Student: The target is the antitoxin HipB from Clostridium, or possibly one domain of it.

Target sequence: MLALKIARVKKELTQEGLSKISGVNRVTISNIERGKQSILDTPAGTLLKIAKALDTDITTLFFSEE

Starting antibody Fv: VH: QVQLQESGPGLVKPSETLSLTCTVSGGSISSNDFLWGWIRQPPGKGLEWIGSILYNGNTYYNPSLKSRVTISVDTSKNQFSLKMNSMTAADTAVYYCARVTLLVEESSDVGLSLYLDYWGQGTLVTVSS VL: QSALTQPPSVSGAPGQRVAISCTGSSAKIGARRAVHWYQQLPRTAPKLLIYGNSNRPSGVPDRFSGSQSGTSASLVITGLQPEDEADYFCQSLDSKDVILVFGTGTKVTVL

This is the structural model for those sequences.
Amino acid sequence: MLALKIARVKKELTQEGLSKISGVNRVTISNIERGKQSILDTPAGTLLKIAKALDTDITTLFFSEE
Amino acid sequence: QVQLQESGPGLVKPSETLSLTCTVSGGSISSNDFLWGWIRQPPGKGLEWIGSILYNGNTYYNPSLKSRVTISVDTSKNQFSLKMNSMTAADTAVYYCARVTLLVEESSDVGLSLYLDYWGQGTLVTVSS
Amino acid sequence: QSALTQPPSVSGAPGQRVAISCTGSSAKIGARRAVHWYQQLPRTAPKLLIYGNSNRPSGVPDRFSGSQSGTSASLVITGLQPEDEADYFCQSLDSKDVILVFGTGTKVTVL
Repeated sequence: MLALKIARVKKELTQEGLSKISGVNRVTISNIERGKQSILDTPAGTLLKIAKALDTDITTLFFSEE
Repeated sequence: QVQLQESGPGLVKPSETLSLTCTVSGGSISSNDFLWGWIRQPPGKGLEWIGSILYNGNTYYNPSLKSRVTISVDTSKNQFSLKMNSMTAADTAVYYCARVTLLVEESSDVGLSLYLDYWGQGTLVTVSS
Repeated sequence: QSALTQPPSVSGAPGQRVAISCTGSSAKIGARRAVHWYQQLPRTAPKLLIYGNSNRPSGVPDRFSGSQSGTSASLVITGLQPEDEADYFCQSLDSKDVILVFGTGTKVTVL
């Protein structure tokens, strides 16, 4: 998912850095960014943790390009 | 079956702090599938969302109330709590706790849903001298 | 805070059909912004009635139905019963900061 990678890089965070701030496993972040894990198969709380850590809303980050 | 029960004082003096606790039974508060929310309803009026919390401590607040609201969670007790500072007569209301479900679907009818599927019975809080 | 707009009241005789509108901006109602409905019987807590525009939880009679079109959503009650006399609230998500927004509420009166 390119939108997640762009938002992370704009905050000057590595995947590990985002993992530490959000409490989401780095492998999960990597799999979502690469499209190996669908947001439809991801628990809502995991998506909320990522959006909170990036200081953006969940809809803009994950659902803006349907 | 998940059940939620509010507890706390029913009377608060003006300018003081409201403190309420919601006890969750029949399910764990420690879940990535739910938020835990507080809603209020002044007598004879509509519903106002106050805020919600994820079990890890992340909070989401109504912008109009954010400056005086703190929501917290105690996973060891399966509870979450509301503190609201600087209470006035306008804050007299029934206060509800509720479970908030996030649902993500591909359907054209539903993309993103946040809704309250279990509610506590509510507790009346009166602000009076 | 912005609320979704509902009529203050609607009424019908037993057996009739009533409809309740819920209107908001495209940021609150529309594609990817589902509307949910709650029934609040007198002196009770609200109860989830419809979620995701049109889905009924277990135990909700099929005479309750919901729909969404454009920036408006609708709750329809067919075969109106005396026990349907209650307040009805719509609710959606405001996309910024995970903000839950309720409608202004509609009192249904059974004549």

Tutor: All structures and effects here come from computational predictions, and none has been confirmed by experiment.

Student: Numbering each chain sequentially, what does LC S95M in CDR-L3 do?

Tutor: It leaves predicted binding about the same. The starting design has no reliable placement on the target. In the mutant, methionine rests against target V9, but this hydrophobic contact brings no clear gain, and the parent sequence stays.

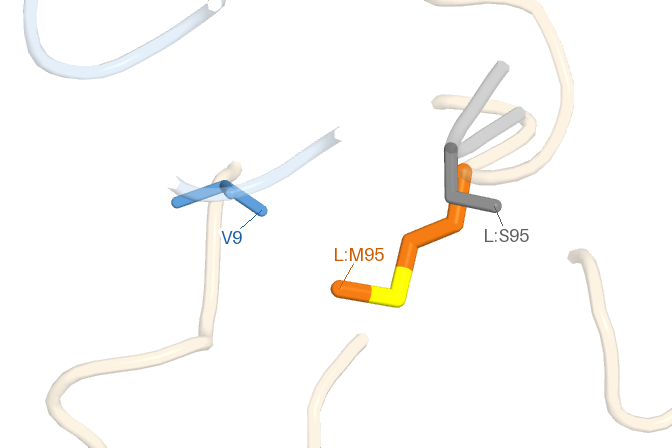
LC S95M near target V9, with the old side chain in gray, the new one in orange and the target in blue. Dashes in these pictures mark polar contacts in a single prediction; only those that persist from model to model count as bonds in the text.

Student: What about HC Y60E in CDR-H2?

Tutor: It is predicted to weaken binding. An aromatic ring gives way to a negative charge, but neither version docks reliably, so contacts cannot explain the loss.

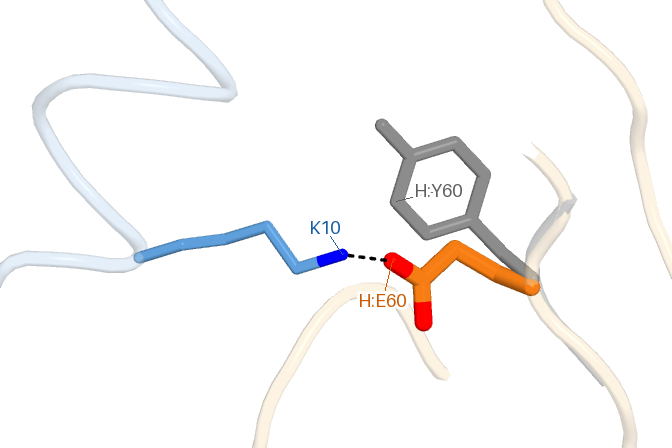
HC Y60E with target K10.

Student: And HC T59S and Y60D in CDR-H2, with LC K96L in CDR-L3?

Tutor: The combination is computed to be neutral. Where the parent sequence has no dependable pose, HC D60 now forms a salt bridge with target K10, and LC L96 lies against target E12. HC S59 finds no lasting partner. Even with that charge pair, the mutant is not kept.

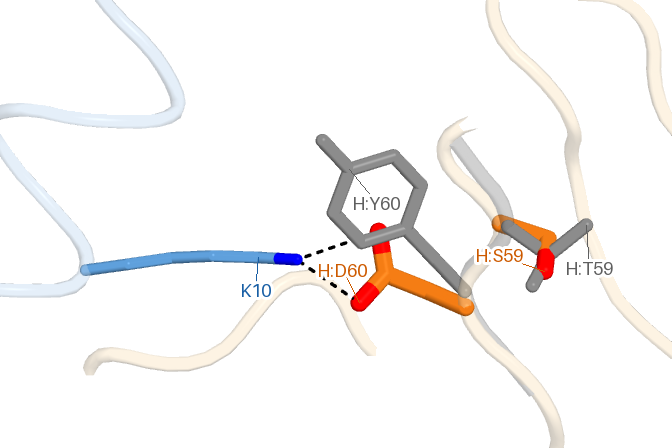
HC Y60D and T59S with target K10.

Student: How does HC Y55W in CDR-H2 fare?

Tutor: It underperforms in silico. Tryptophan is bulkier and lacks tyrosine's hydroxyl, but with both poses uncertain, the cause is unclear.

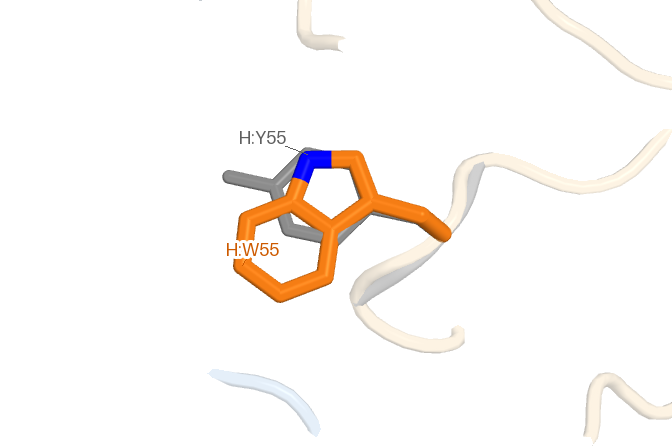
HC Y55W, with no target residue close enough to draw.

Student: What happens with HC Y60F?

Tutor: Predicted binding hardly changes, and the pose stays unresolved. Since phenylalanine is tolerated and glutamate is not, the ring may matter more than the hydroxyl, although aspartate also does no net harm in its triple mutant.

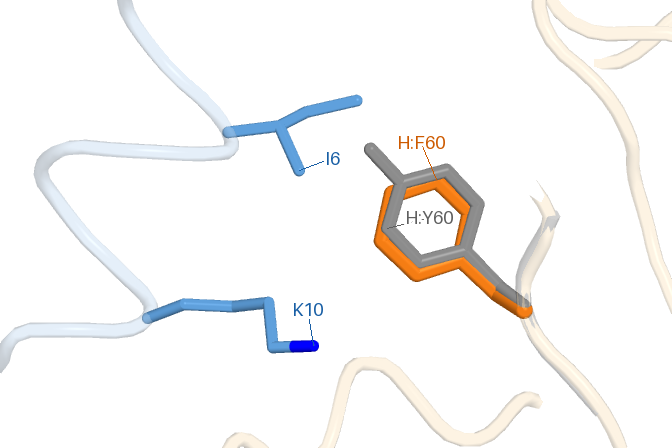
HC Y60F with target I6 and K10.

Student: What about HC L102V and L112S in CDR-H3, with LC D97S in CDR-L3?

Tutor: Together they are computed to be unfavorable. They trim hydrophobic surface from CDR-H3 and remove an LC charge, but there are no trustworthy contacts to compare, and no single edit can be blamed.

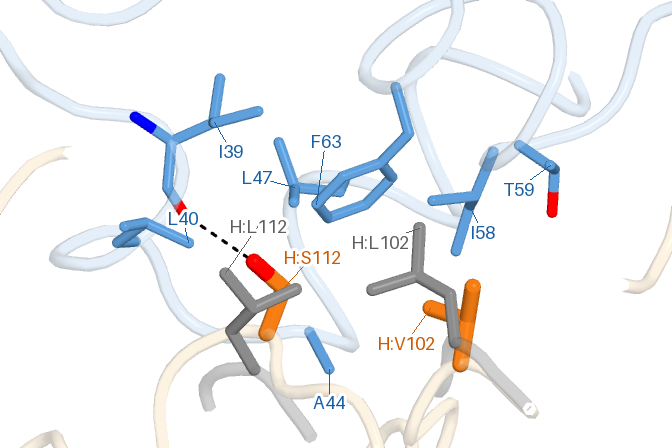
HC L112S and L102V with target residues including I39, L40, A44 and F63.

Student: And HC N58E in CDR-H2?

Tutor: It is predicted to weaken binding. A neutral amide becomes a longer, charged side chain, and the placement remains too uncertain to show why that hurts.

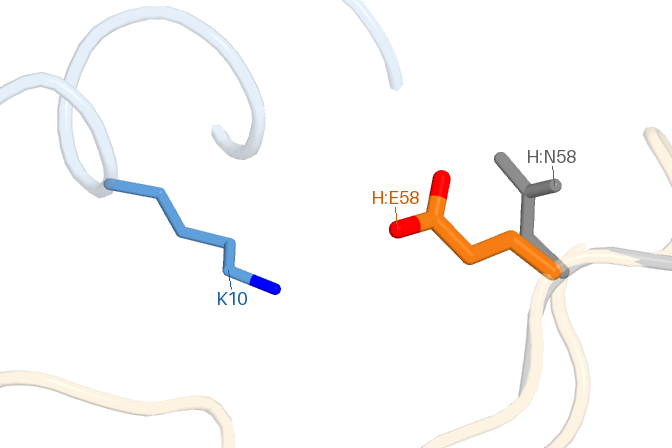
HC N58E with target K10.

Student: What does HC D109H in CDR-H3 do?

Tutor: It outperforms in silico and becomes the parent sequence. The antibody now takes a defined position, on the target surface around L40, L48, K49 and F63. The histidine itself makes no persistent contact, so the effect seems indirect. Perhaps removing the negative charge changes the loop's preferred shape.

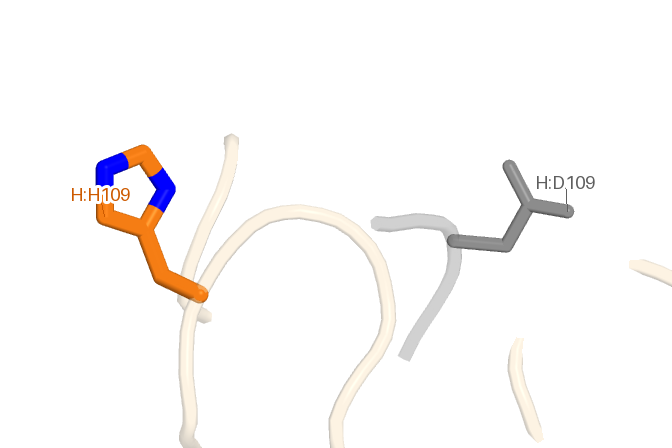
HC D109H, with no target residue close enough to draw.

Student: On that background, what about HC N32D in CDR-H1, L54H in CDR-H2 and V110F in CDR-H3?

Tutor: This mutant is predicted to weaken binding greatly. In the parent sequence, HC N32 sits against target G45, shares a backbone hydrogen bond with it, and hydrogen-bonds to target K49. HC L54 leans on that same lysine, while HC V110 touches target L40 and F63. The mutant loses the defined pose, and this comparison cannot say which edit is responsible.

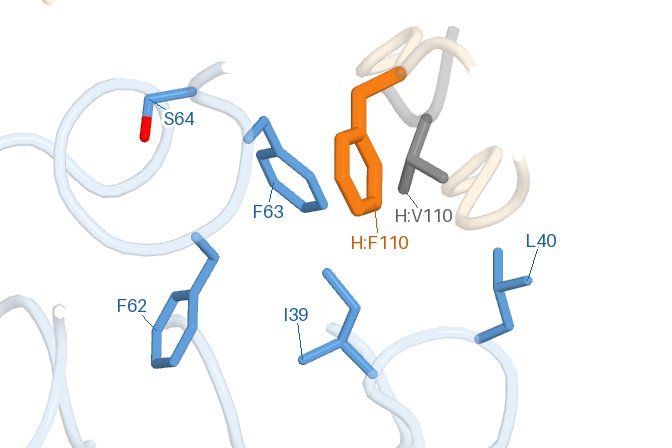
HC V110F overlaid on the parent pose, with target residues including I39, L40 and F63.

Student: And HC L35T in CDR-H1, HC L103N in CDR-H3 and LC R33N in CDR-L1?

Tutor: They are computed to be strongly unfavorable, leaving no reliable pose. In the parent sequence, HC L35 meets target L48, while HC L103 only grazes target A44 and LC R33 grazes target T59. Losing the leucine pairing is a plausible cause, but that edit is not isolated.

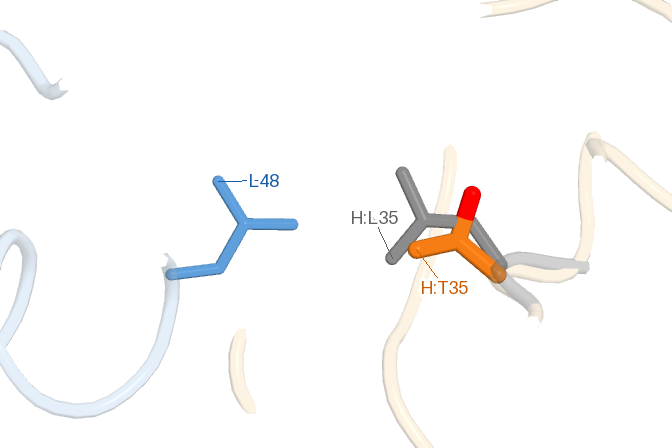
HC L35T overlaid on the parent pose, with target L48.

Student: How about HC N56S in CDR-H2?

Tutor: It underperforms badly in silico. The asparagine lies against target K49, and with serine the docking becomes uncertain. The shorter side chain may fail to reach the lysine or to support the loop.

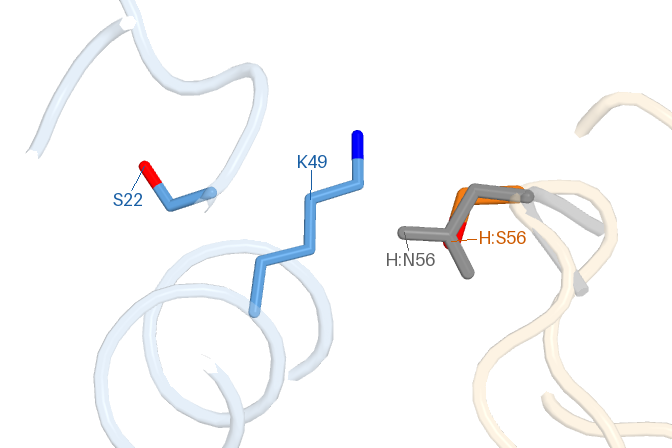
HC N56S overlaid on the parent pose, with target S22 and K49.

Student: What does HC N58V do?

Tutor: The edit is predicted to weaken binding sharply. Asparagine rests against target K52, whereas valine gives no settled pose. Glutamate also does worse here, which suggests a need for asparagine's particular shape or backbone preferences.

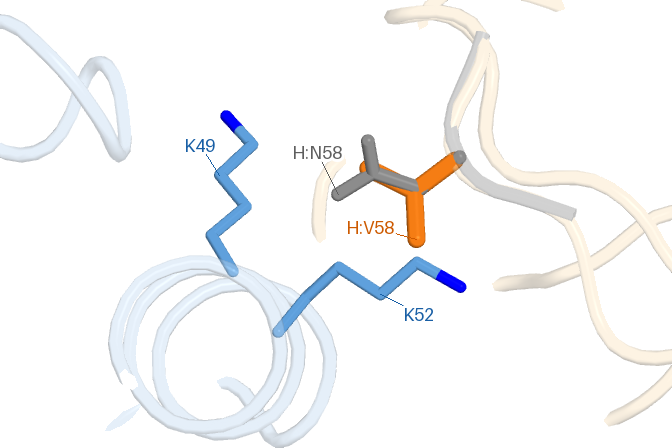
HC N58V overlaid on the parent pose, with target K49 and K52.

Student: And HC L54G?

Tutor: It is computed to be highly unfavorable, and the pose is lost. Lysine has a hydrocarbon stem beneath its charged tip, which makes leucine a suitable neighbor for target K49. Glycine offers no such surface and may also loosen CDR-H2.

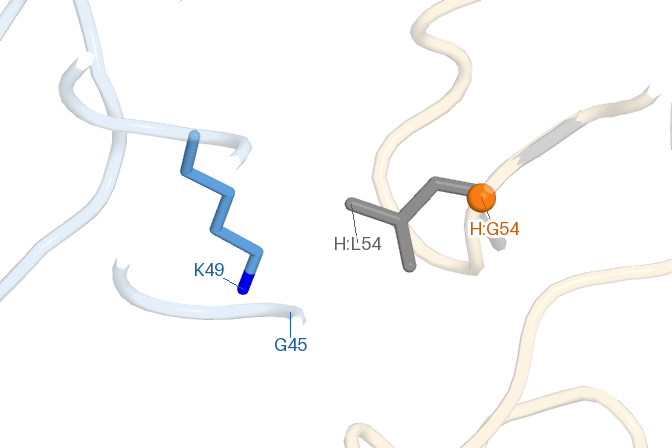
HC L54G overlaid on the parent pose, with target G45 and K49.

Student: What about HC N58P?

Tutor: It underperforms by a wide margin in silico. The arrangement that holds asparagine against target K52 is no longer reliably predicted. Proline restricts the backbone and removes its NH, so, like valine and glutamate, it may be a poor fit for this part of the loop.

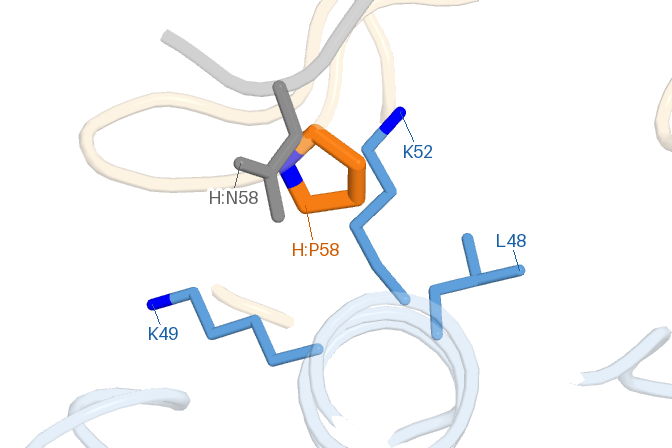
HC N58P with target L48, K49 and K52.

Student: How does HC T59I fare?

Tutor: A large weakening of binding is predicted, with no dependable pose. HC T59 hydrogen-bonds to target K52 through its backbone, which isoleucine could also do in principle. The larger, nonpolar side chain may instead disturb how that backbone sits.

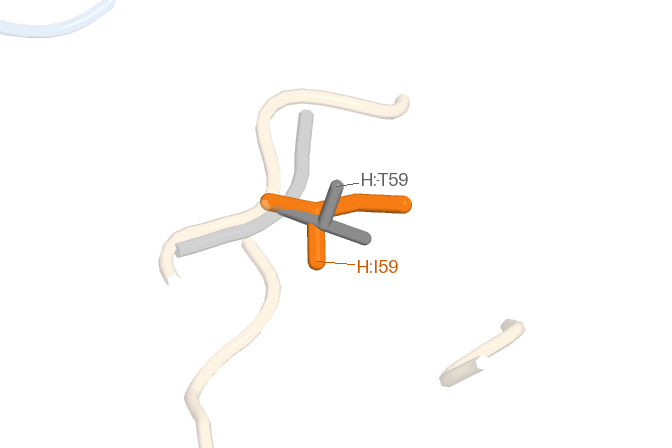
HC T59I overlaid on the parent pose, with no target residue close enough to draw.

Student: And HC T59L, with HC E106D in CDR-H3 and LC V98I in CDR-L3?

Tutor: The set is computed to be very unfavorable, and the docking turns uncertain. Besides the HC T59 backbone bond, the parent sequence has HC E106 against target L40 and LC V98 brushing target L48. Leucine may repeat isoleucine's problem at HC 59, but the shortened acid or the enlarged LC residue could contribute too.

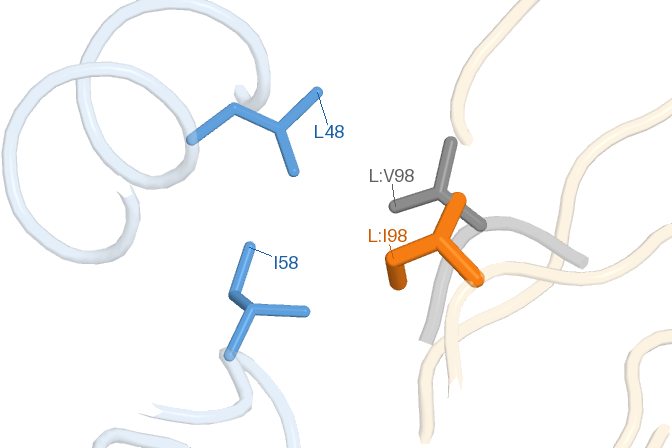
LC V98I overlaid on the parent pose, with target L48 and I58.

Student: What about HC N32D and V110F together with HC S108G in CDR-H3?

Tutor: This mutant is predicted to strengthen binding greatly and becomes the parent sequence. HC D32 keeps the contact and backbone bond with target G45, while the hydrogen bond to target K49 becomes a salt bridge. HC 108 has no stable contact before or after, and HC F110 does not hold valine's contacts with target L40 and F63.

The salt bridge is an appealing explanation, but no edit is isolated. HC N32D and V110F also appear in the unfavorable mutant containing HC L54H, so either that histidine is harmful or the pair needs the flexibility of HC G108.

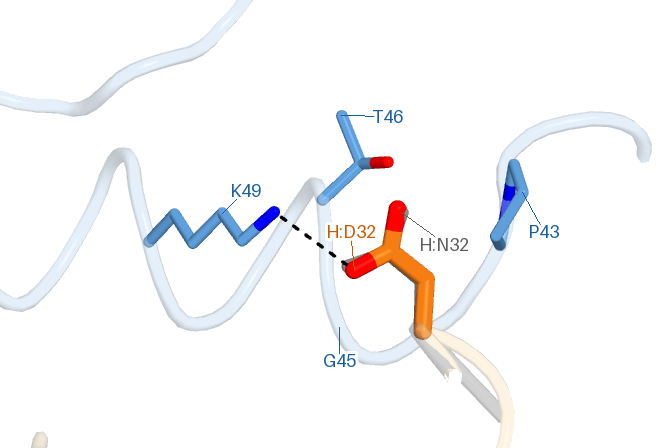
HC N32D with target P43, G45, T46 and K49.

Student: What does HC G111V in CDR-H3 do?

Tutor: It outperforms in silico and is kept. Valine only skims target F63, as glycine does, and the contact changes lie elsewhere. HC Y60 now meets target L48 and K52, and the backbone of HC F110 hydrogen-bonds to target E66, while HC V104 loses its contact with target L40. Valine may restrict the loop in a way that reseats the antibody.

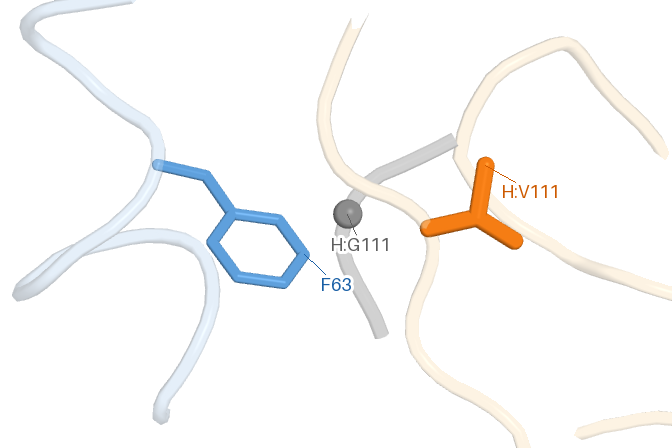
HC G111V with target F63.

Student: Which design comes out best overall?

Tutor: The one carrying HC N32D, S108G, D109H, V110F and G111V, with the LC unchanged. It far outperforms the start in silico, and its interface is confidently predicted.

Final sequence: VH: QVQLQESGPGLVKPSETLSLTCTVSGGSISSDDFLWGWIRQPPGKGLEWIGSILYNGNTYYNPSLKSRVTISVDTSKNQFSLKMNSMTAADTAVYYCARVTLLVEESGHFVLSLYLDYWGQGTLVTVSS VL: QSALTQPPSVSGAPGQRVAISCTGSSAKIGARRAVHWYQQLPRTAPKLLIYGNSNRPSGVPDRFSGSQSGTSASLVITGLQPEDEADYFCQSLDSKDVILVFGTGTKVTVL

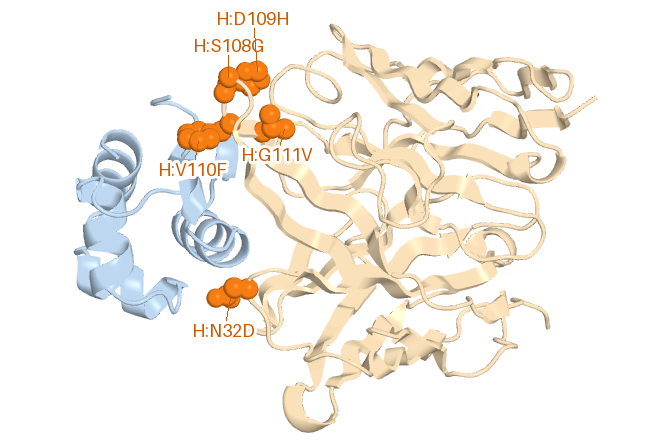
The final complex, with the target in pale blue, the binder in pale orange and the changed side chains as orange spheres.

Student: What does this target want from a binder?

Tutor: The predictions favor a mixture of charge pairing and hydrophobic cover along the helix bearing target G45, L48, K49 and K52. An acid at HC 32 pairs with target K49 and hydrogen-bonds to target G45 and T46. HC L54 and Y55 flank that lysine, with the tyrosine also hydrogen-bonding to it. Target L48 takes nonpolar or aromatic partners in HC L35, Y60 and L102 and LC V98, while target K52 meets HC Y60 and the backbone of HC T59.

Around target I39, L40 and F63, they favor a largely hydrophobic CDR-H3. In the final model, HC F110 spans that patch, HC V104 and L112 join it at target F63, and HC E106 lies against target L40. LC R32 hydrogen-bonds to the backbone of target F63 and supplies a positive charge for target E66. LC D97 sits near target D57, a possible repulsion whose removal is never examined alone.

The predictions disfavor shrinking HC L54 or N56, replacing HC N58, and putting a large aliphatic side chain at HC 59. They also reward some CDR-H3 edits that make little or no direct contact, as at HC 109 and 111, so loop shape appears to matter alongside the side chains that touch the target.